Designing a minibinder against ribosomal protein uL22

The target is uL22, a protein of the large ribosomal subunit, here from Myxococcota. The site is a mostly helical surface that combines nonpolar side chains with acidic and basic ones. The binder is a helical protein of 68 residues.

Target sequence: MEAIAKARFQRISVRKARIILDMVRGKNVALALDELRFTNKAAAPIVEKLLSSAVANFENKYQQADLDKLVISRAFADKAPDQHMRRWRPRAQGSASRIQKGMSHLTVVISDGAGEEV

Starting binder: GPSLRDVLLPILVEKTVERDQGLIDDDDPGYQAAYRAAAAYFRSKYGDDFPRYLQALDEGIAAIARHQ

The two are predicted to dock like this:
């Protein structure tokens, strides 16, 4: 059983987002939320919100689930979609600036692991 | 390790204090996510009684915030 949460166009660089996502990947969701509360980084509240949303999504999708079993099975960030608008790069040099440079799409997937047997 | 109860309540308290102070409003995505997660957890634990529980939780959170 899995649930997903996404946060688009977050004002954080992909590199900074990935540092926090790497920190939480594979952990129990409750443990990860507890660690994020004491992490003084700009990406921490973003990931905290994502995990909270994923928990709510999981319960809504799979009622009667044991939410304390949830682990973070996937956690990743992508650069905002406008990075492929290269055709105007010479013209955008004077207007480039701060737009979209530090923006990311973040995704987390949580799982109960009940379907995996080895 | 901590249970979701032990982490979701402090997260919601922090957001509720921020809302009550006017730093965010009810539509803040972080507040909404924290509220939804806490509601989901208590619905999984208390079933049909969770609306009444959420009302009591809001009152308890306000009382806790006054002591911070």
């Amino acid at each position: 059983m899995e649930a997903i949460a996404k946060a688009r166009f977050q004002r954080i660089s992909v590199r900074k987002a990935r540092i926090i996502l790497d920190m939480v990947r594979g952990k129990n969701v409750a443990l990860a939320l507890d660690e994020l509360r004491f992490t003084n980084k700009a990406a921490a509240p973003i990931v905290e919100k994502l995990l909270s949303s994923a928990v709510a999504n999981f319960e809504n999708k799979y009622q009667q689930a044991d939410l304390d079993k949830l682990v973070i099975s996937r956690a990743f960030a992508d650069k905002a979609p406008d990075q492929h608008m290269r055709r105007w790069r010479p013209r955008a040099q004077g207007s480039a600036s701060r737009i979209q440079k530090g923006m990311s799409h973040l995704t987390v997937v949580i799982s109960d692991g009940a379907g995996e047997e080895v | 390790g901590p249970s979701l109860r032990d982490v979701l309540l402090p997260i919601l308290v922090e957001k509720t204090v921020e809302r009550d102070q006017g730093l965010i409003d009810d539509d803040d995505p972080g507040y909404q996510a924290a509220y939804r997660a806490a509601a989901a957890y208590f619905r999984s634990k208390y079933g049909d009684d969770f609306p009444r529980y959420l009302q009591a939780l809001d009152e308890g959170i306000a009382a806790i915030a006054r002591h911070q």

At the start, the binder's opening loop and first helix lie against target residues that include A30, L33, D34 and R37. Its second helix runs past target K49, S52, A56 and E59 to L67 and D68. All structures and binding outcomes here are computational estimates, and none has been measured. Mutations always refer to the binder.

Trial 1. L4→F + V7→I + E14→A leaves the predicted hold on the target far looser than that of the starting design. No reliable bound arrangement emerges. Binder L4 had rested on target A30 and L67, and V7 on A30, L33 and D34, while E14 had no steady partner. Larger side chains may crowd this patch, but the effects cannot be separated.

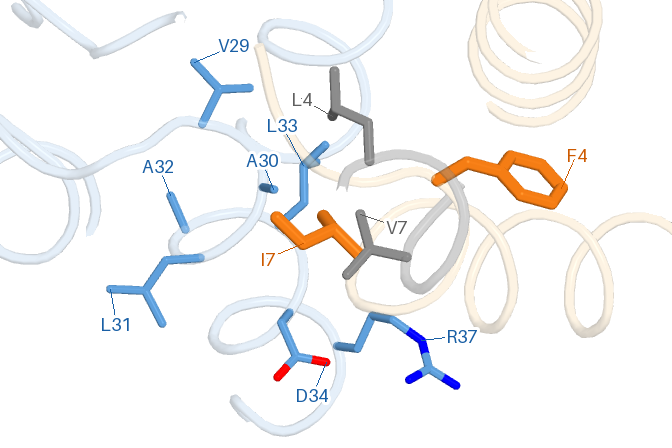
L4→F and V7→I overlaid on the earlier pose near target A30, L33 and D34, with old side chains gray, new ones orange and target residues blue. Throughout, dashed lines are the polar contacts of just the one model drawn; a bond that most other predictions lack is treated as absent in the text.

Trial 2. With P2→Y in place, predicted binding falls. In the opening loop, tyrosine keeps proline's contacts with target L31 and D34 and adds a hydrogen bond to D34. Binder L4 also reaches target V29, and binder A37 reaches V55. These additions do not explain the loss, though proline's rigidity may have been useful.

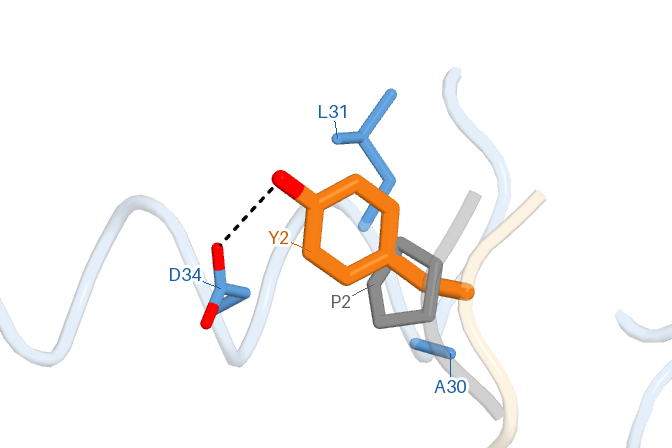
P2→Y beside target A30, L31 and D34.

Trial 3. Relative to the best design so far, A37→F makes a much poorer predicted binder. The model cannot place it on the target with confidence. Alanine on the second helix sat against target S52, and a phenyl ring probably needs more room than that approach allows.

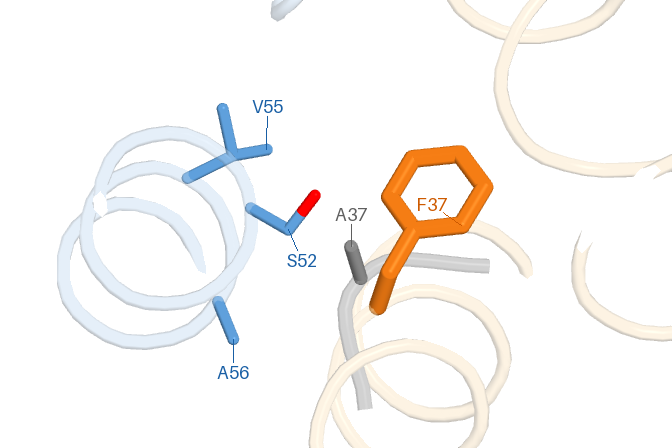
A37→F with target S52, V55 and A56.

Trial 4. The bottom line on P2→L + V7→W + P10→E is far poorer predicted binding. The binder has no dependable docked position. Its P2 had met target L31 and D34, V7 had met A30, L33 and D34, and P10 had met R37. Tryptophan's bulk is a plausible culprit, though no mutation is isolated.

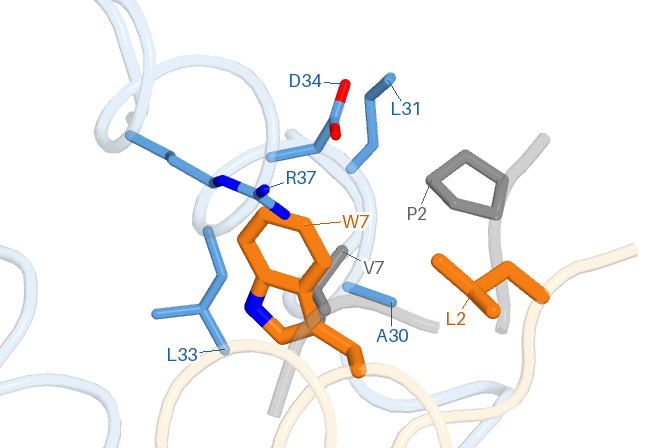
V7→W and P2→L near target A30, L31, L33 and D34.

Trial 5. Under I11→V + E14→W + G30→A, computed binding is much worse. Again the placement is uncertain. Binder I11 had lain against target L33, R37 and E48, G30 only grazed K49, and E14 had no lasting contact. Shortening the isoleucine could weaken packing, but either of the other mutations could also be responsible.

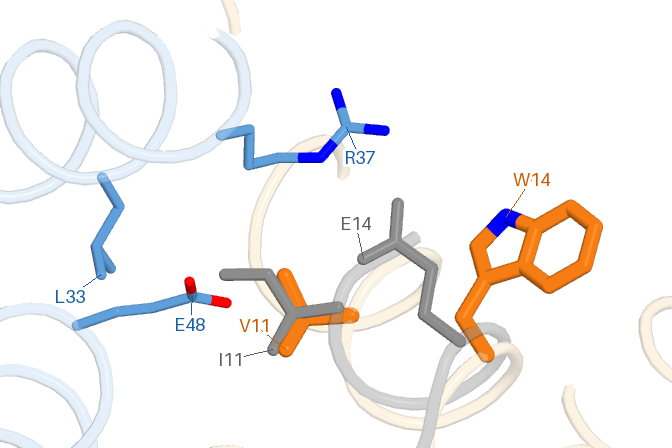
I11→V and E14→W overlaid on the earlier pose, with target L33, R37 and E48.

Trial 6. Introduced into the best design so far, V7→D produces a large predicted loss in binding. No convincing complex forms in the model. Aspartate would put a negative charge where valine touched the nonpolar A30 and L33 of the target, right beside its acidic D34. Both burying that charge and repelling D34 are likely costs.

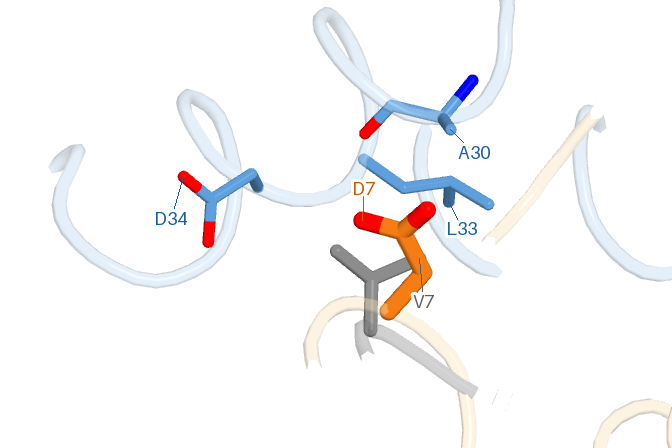
V7→D overlaid on the earlier pose, beside target A30, L33 and D34.

Trial 7. P10→R leaves the predicted hold on the target far tighter. Like proline, the arginine rests against target R37, now bringing two positive charges close together. Binder L4 loses its backbone hydrogen bond to target D68, and V7 loses touch with A30. The contacts do not account for the gain. Possibly the first helix benefits from losing a proline, which cannot donate a backbone hydrogen bond. R10 is carried forward.

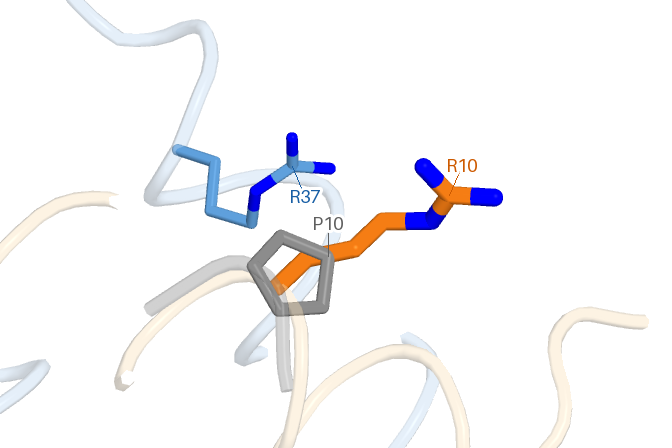
P10→R next to target R37.

Trial 8. With V17→R + R52→V + E59→R in place, predicted binding rises. Binder position 17 is on the first helix, and positions 52 and 59 are on the third. None touches the target consistently, before or after. An effect on the binder's fold or overall charge is possible, but no single mutation can take the credit. All three are kept.

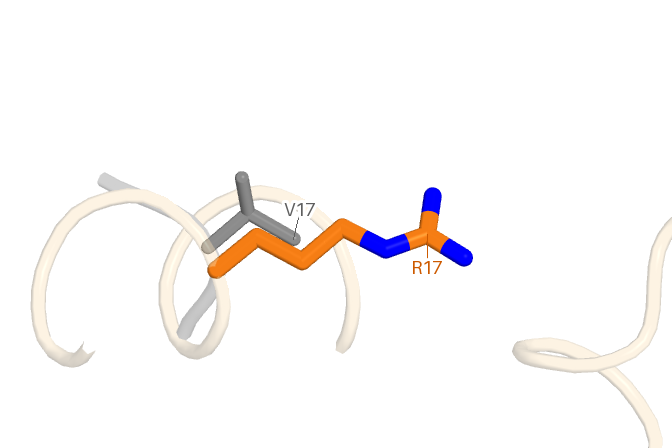
V17→R, with no target residue close enough to be drawn.

Trial 9. Relative to the best design so far, I61→V gives a roughly equivalent predicted binder. Neither side chain makes a steady target contact from this third-helix position, so removing a methyl group apparently matters little. I61 stays.

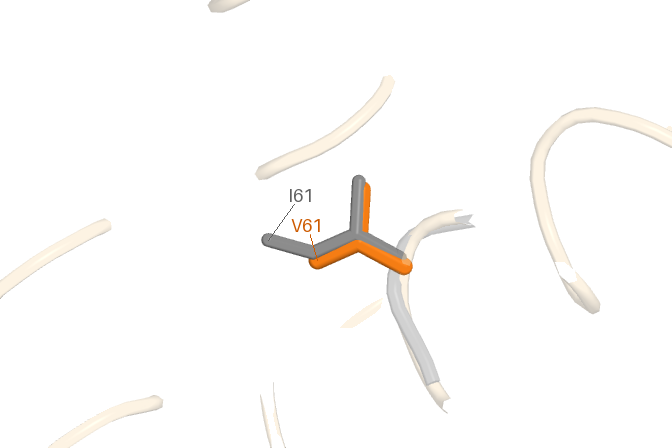
I61→V, with no target residue near enough to appear.

Trial 10. The bottom line on A37→I is much poorer predicted binding. The alanine's contact with target S52 gives way to a complex that cannot be modelled reliably. Branched isoleucine fares as aromatic phenylalanine did, which suggests that size is the shared problem.

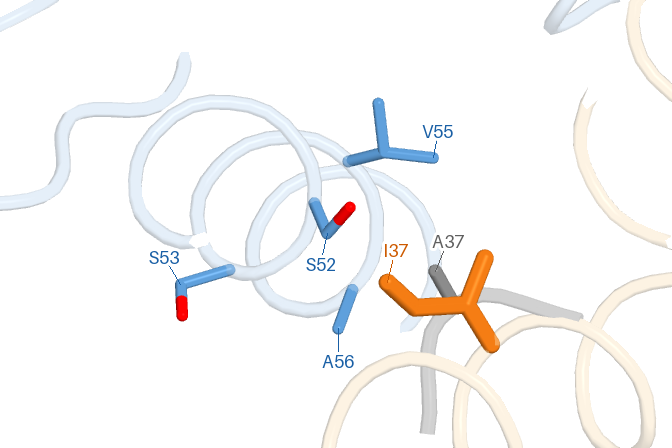
A37→I among target S52, S53, V55 and A56.

Trial 11. Under R43→A, predicted binding is worse. From the second helix, arginine lay along target E59 and formed a salt bridge with it. Alanine only brushes E59 and Q64. The long, positive side chain seems to supply both packing and charge pairing, and a methyl group replaces neither.

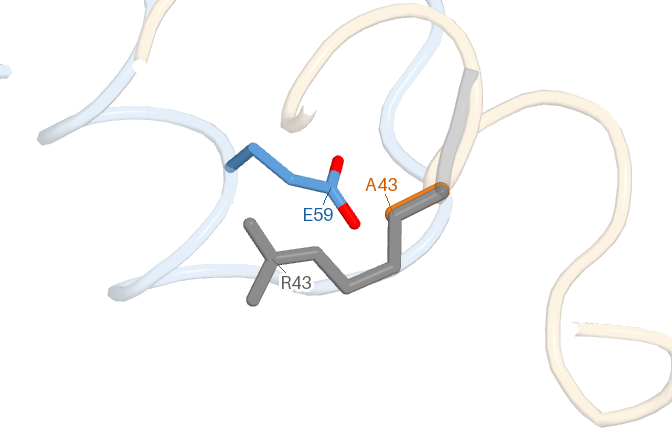
R43→A opposite target E59.

Trial 12. Introduced into the best design so far, L8→I produces a loss in predicted binding. Both residues make only glancing contact with target L33 and V55, so the contacts offer no explanation. Isoleucine branches nearer the backbone and may fit the first helix less comfortably.

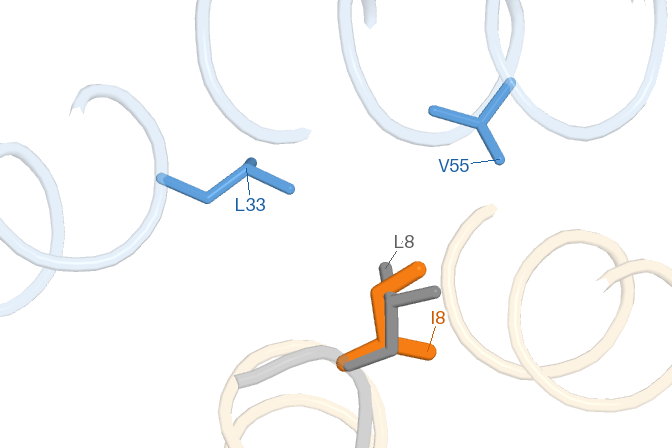
L8→I near target L33 and V55.

Trial 13. Y41→M leaves the predicted hold on the target far looser. Tyrosine on the second helix lay against target L67 and D68 and hydrogen-bonded to D68, whereas methionine keeps only L67. Nearby, binder R43 stops packing against target E59, S44 leaves L67, and K45 loses a salt bridge to D68. Binder L4 gains contact with target V55 and regains its backbone bond to D68, evidently without compensating.

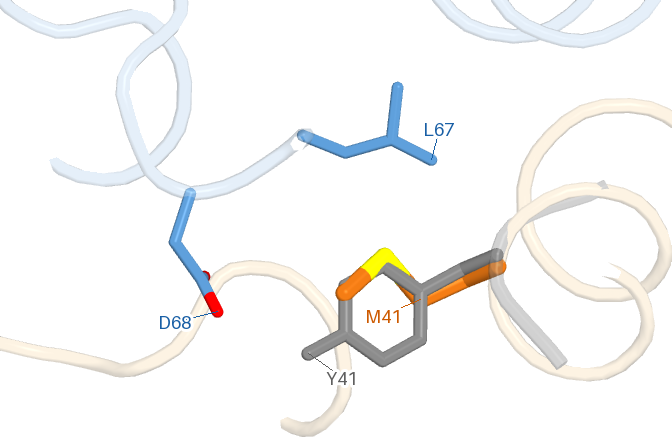
Y41→M beside target L67 and D68.

Trial 14. With A40→I in place, computed binding falls sharply. Isoleucine still meets target A56 and E59, but other packing along the second helix is lost: binder A33 with target K49, R43 with E59, and S44 with L67. Binder L4 recovers its backbone bond to target D68, while E14 comes near the like-charged target E48. The larger side chain probably props the helix away from the surface.

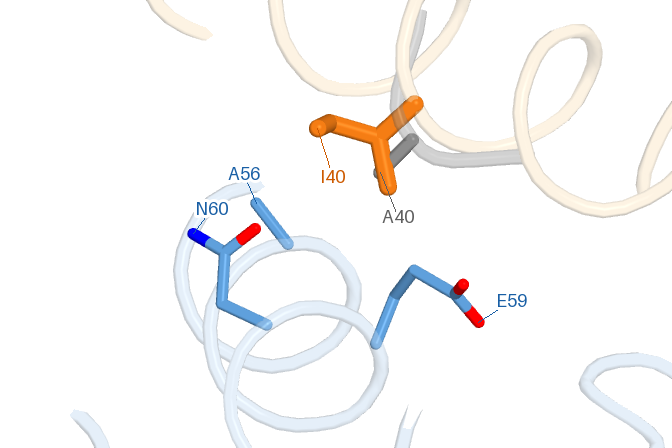
A40→I against target A56, E59 and N60.

Trial 15. Relative to the best design so far, S3→N makes an about equally good predicted binder. Both small polar residues merely skim target A30 from the opening loop, so there seems little to gain or lose. S3 stays.

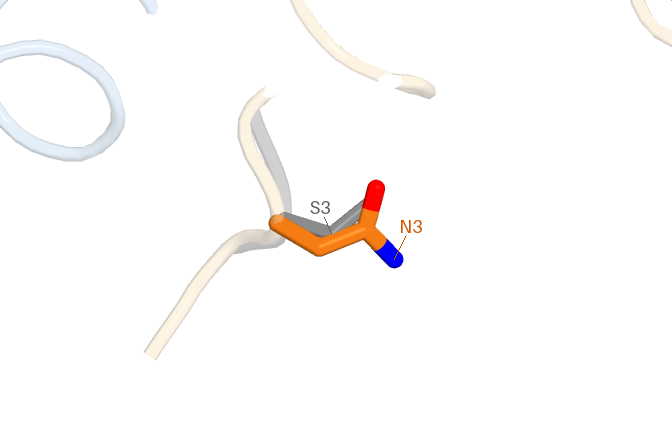
S3→N, with no target residue close enough to be shown.

Trial 16. The bottom line on Y41→H is far poorer predicted binding. Histidine retains the contact with target L67 but loses both the packing and the hydrogen bond with D68. Together with the methionine result, this suggests that a ring or a greasy side chain alone is insufficient, and that tyrosine's reach and hydroxyl matter.

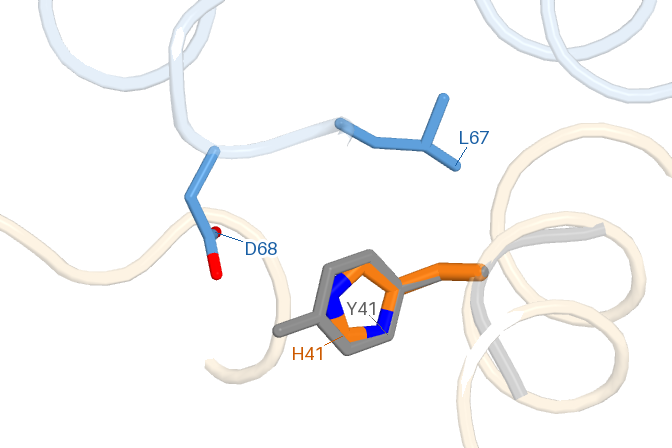
Y41→H with target L67 and D68.

Trial 17. Under F50→R, predicted binding is better. Neither residue makes steady contact with the target from this third-helix position, so the interface does not explain the gain. An indirect effect through the fold or charge is conceivable. R50 is kept.

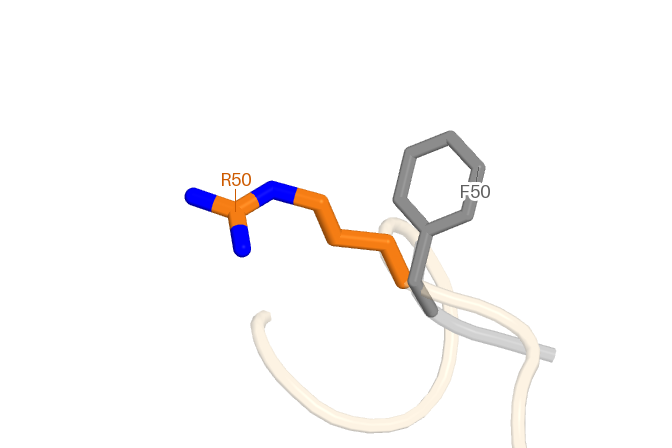
F50→R, with no target residue within drawing range.

The best design overall carries P10→R + V17→R + F50→R + R52→V + E59→R. It is predicted to bind far better than the start, with a confidently modelled interface.

Final binder: GPSLRDVLLRILVEKTRERDQGLIDDDDPGYQAAYRAAAAYFRSKYGDDRPVYLQALDRGIAAIARHQ

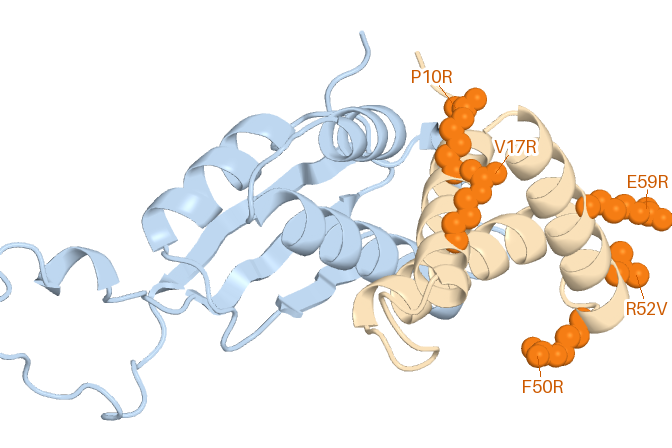
The final complex, with the target pale blue, the binder pale orange and side chains that differ from the start as orange spheres.

On the binder's opening loop and first helix, the predictions favor keeping P2 against target L31 and D34, and nonpolar L4, V7 and I11 over the patch around target A30, L33 and L67. The evidence for L4 and I11 comes only from contacts and combined mutations. Position 10 does better with arginine than proline, despite the neighboring target R37, which forms a salt bridge with binder E14 in the final model.

On the second helix, the predictions favor small side chains at 37 and 40, facing target S52 and A56. They also favor tyrosine at 41 to span target L67 and D68, and arginine at 43 to pair with target E59, with binder K45 adding a salt bridge to D68. They disfavor bulk at 37 or 40, aspartate at 7, isoleucine at 8, tyrosine at 2, and replacements at 41 or 43 that give up those polar links. Positions away from the interface also deserve attention, since changes there can improve predicted binding without any steady target contact.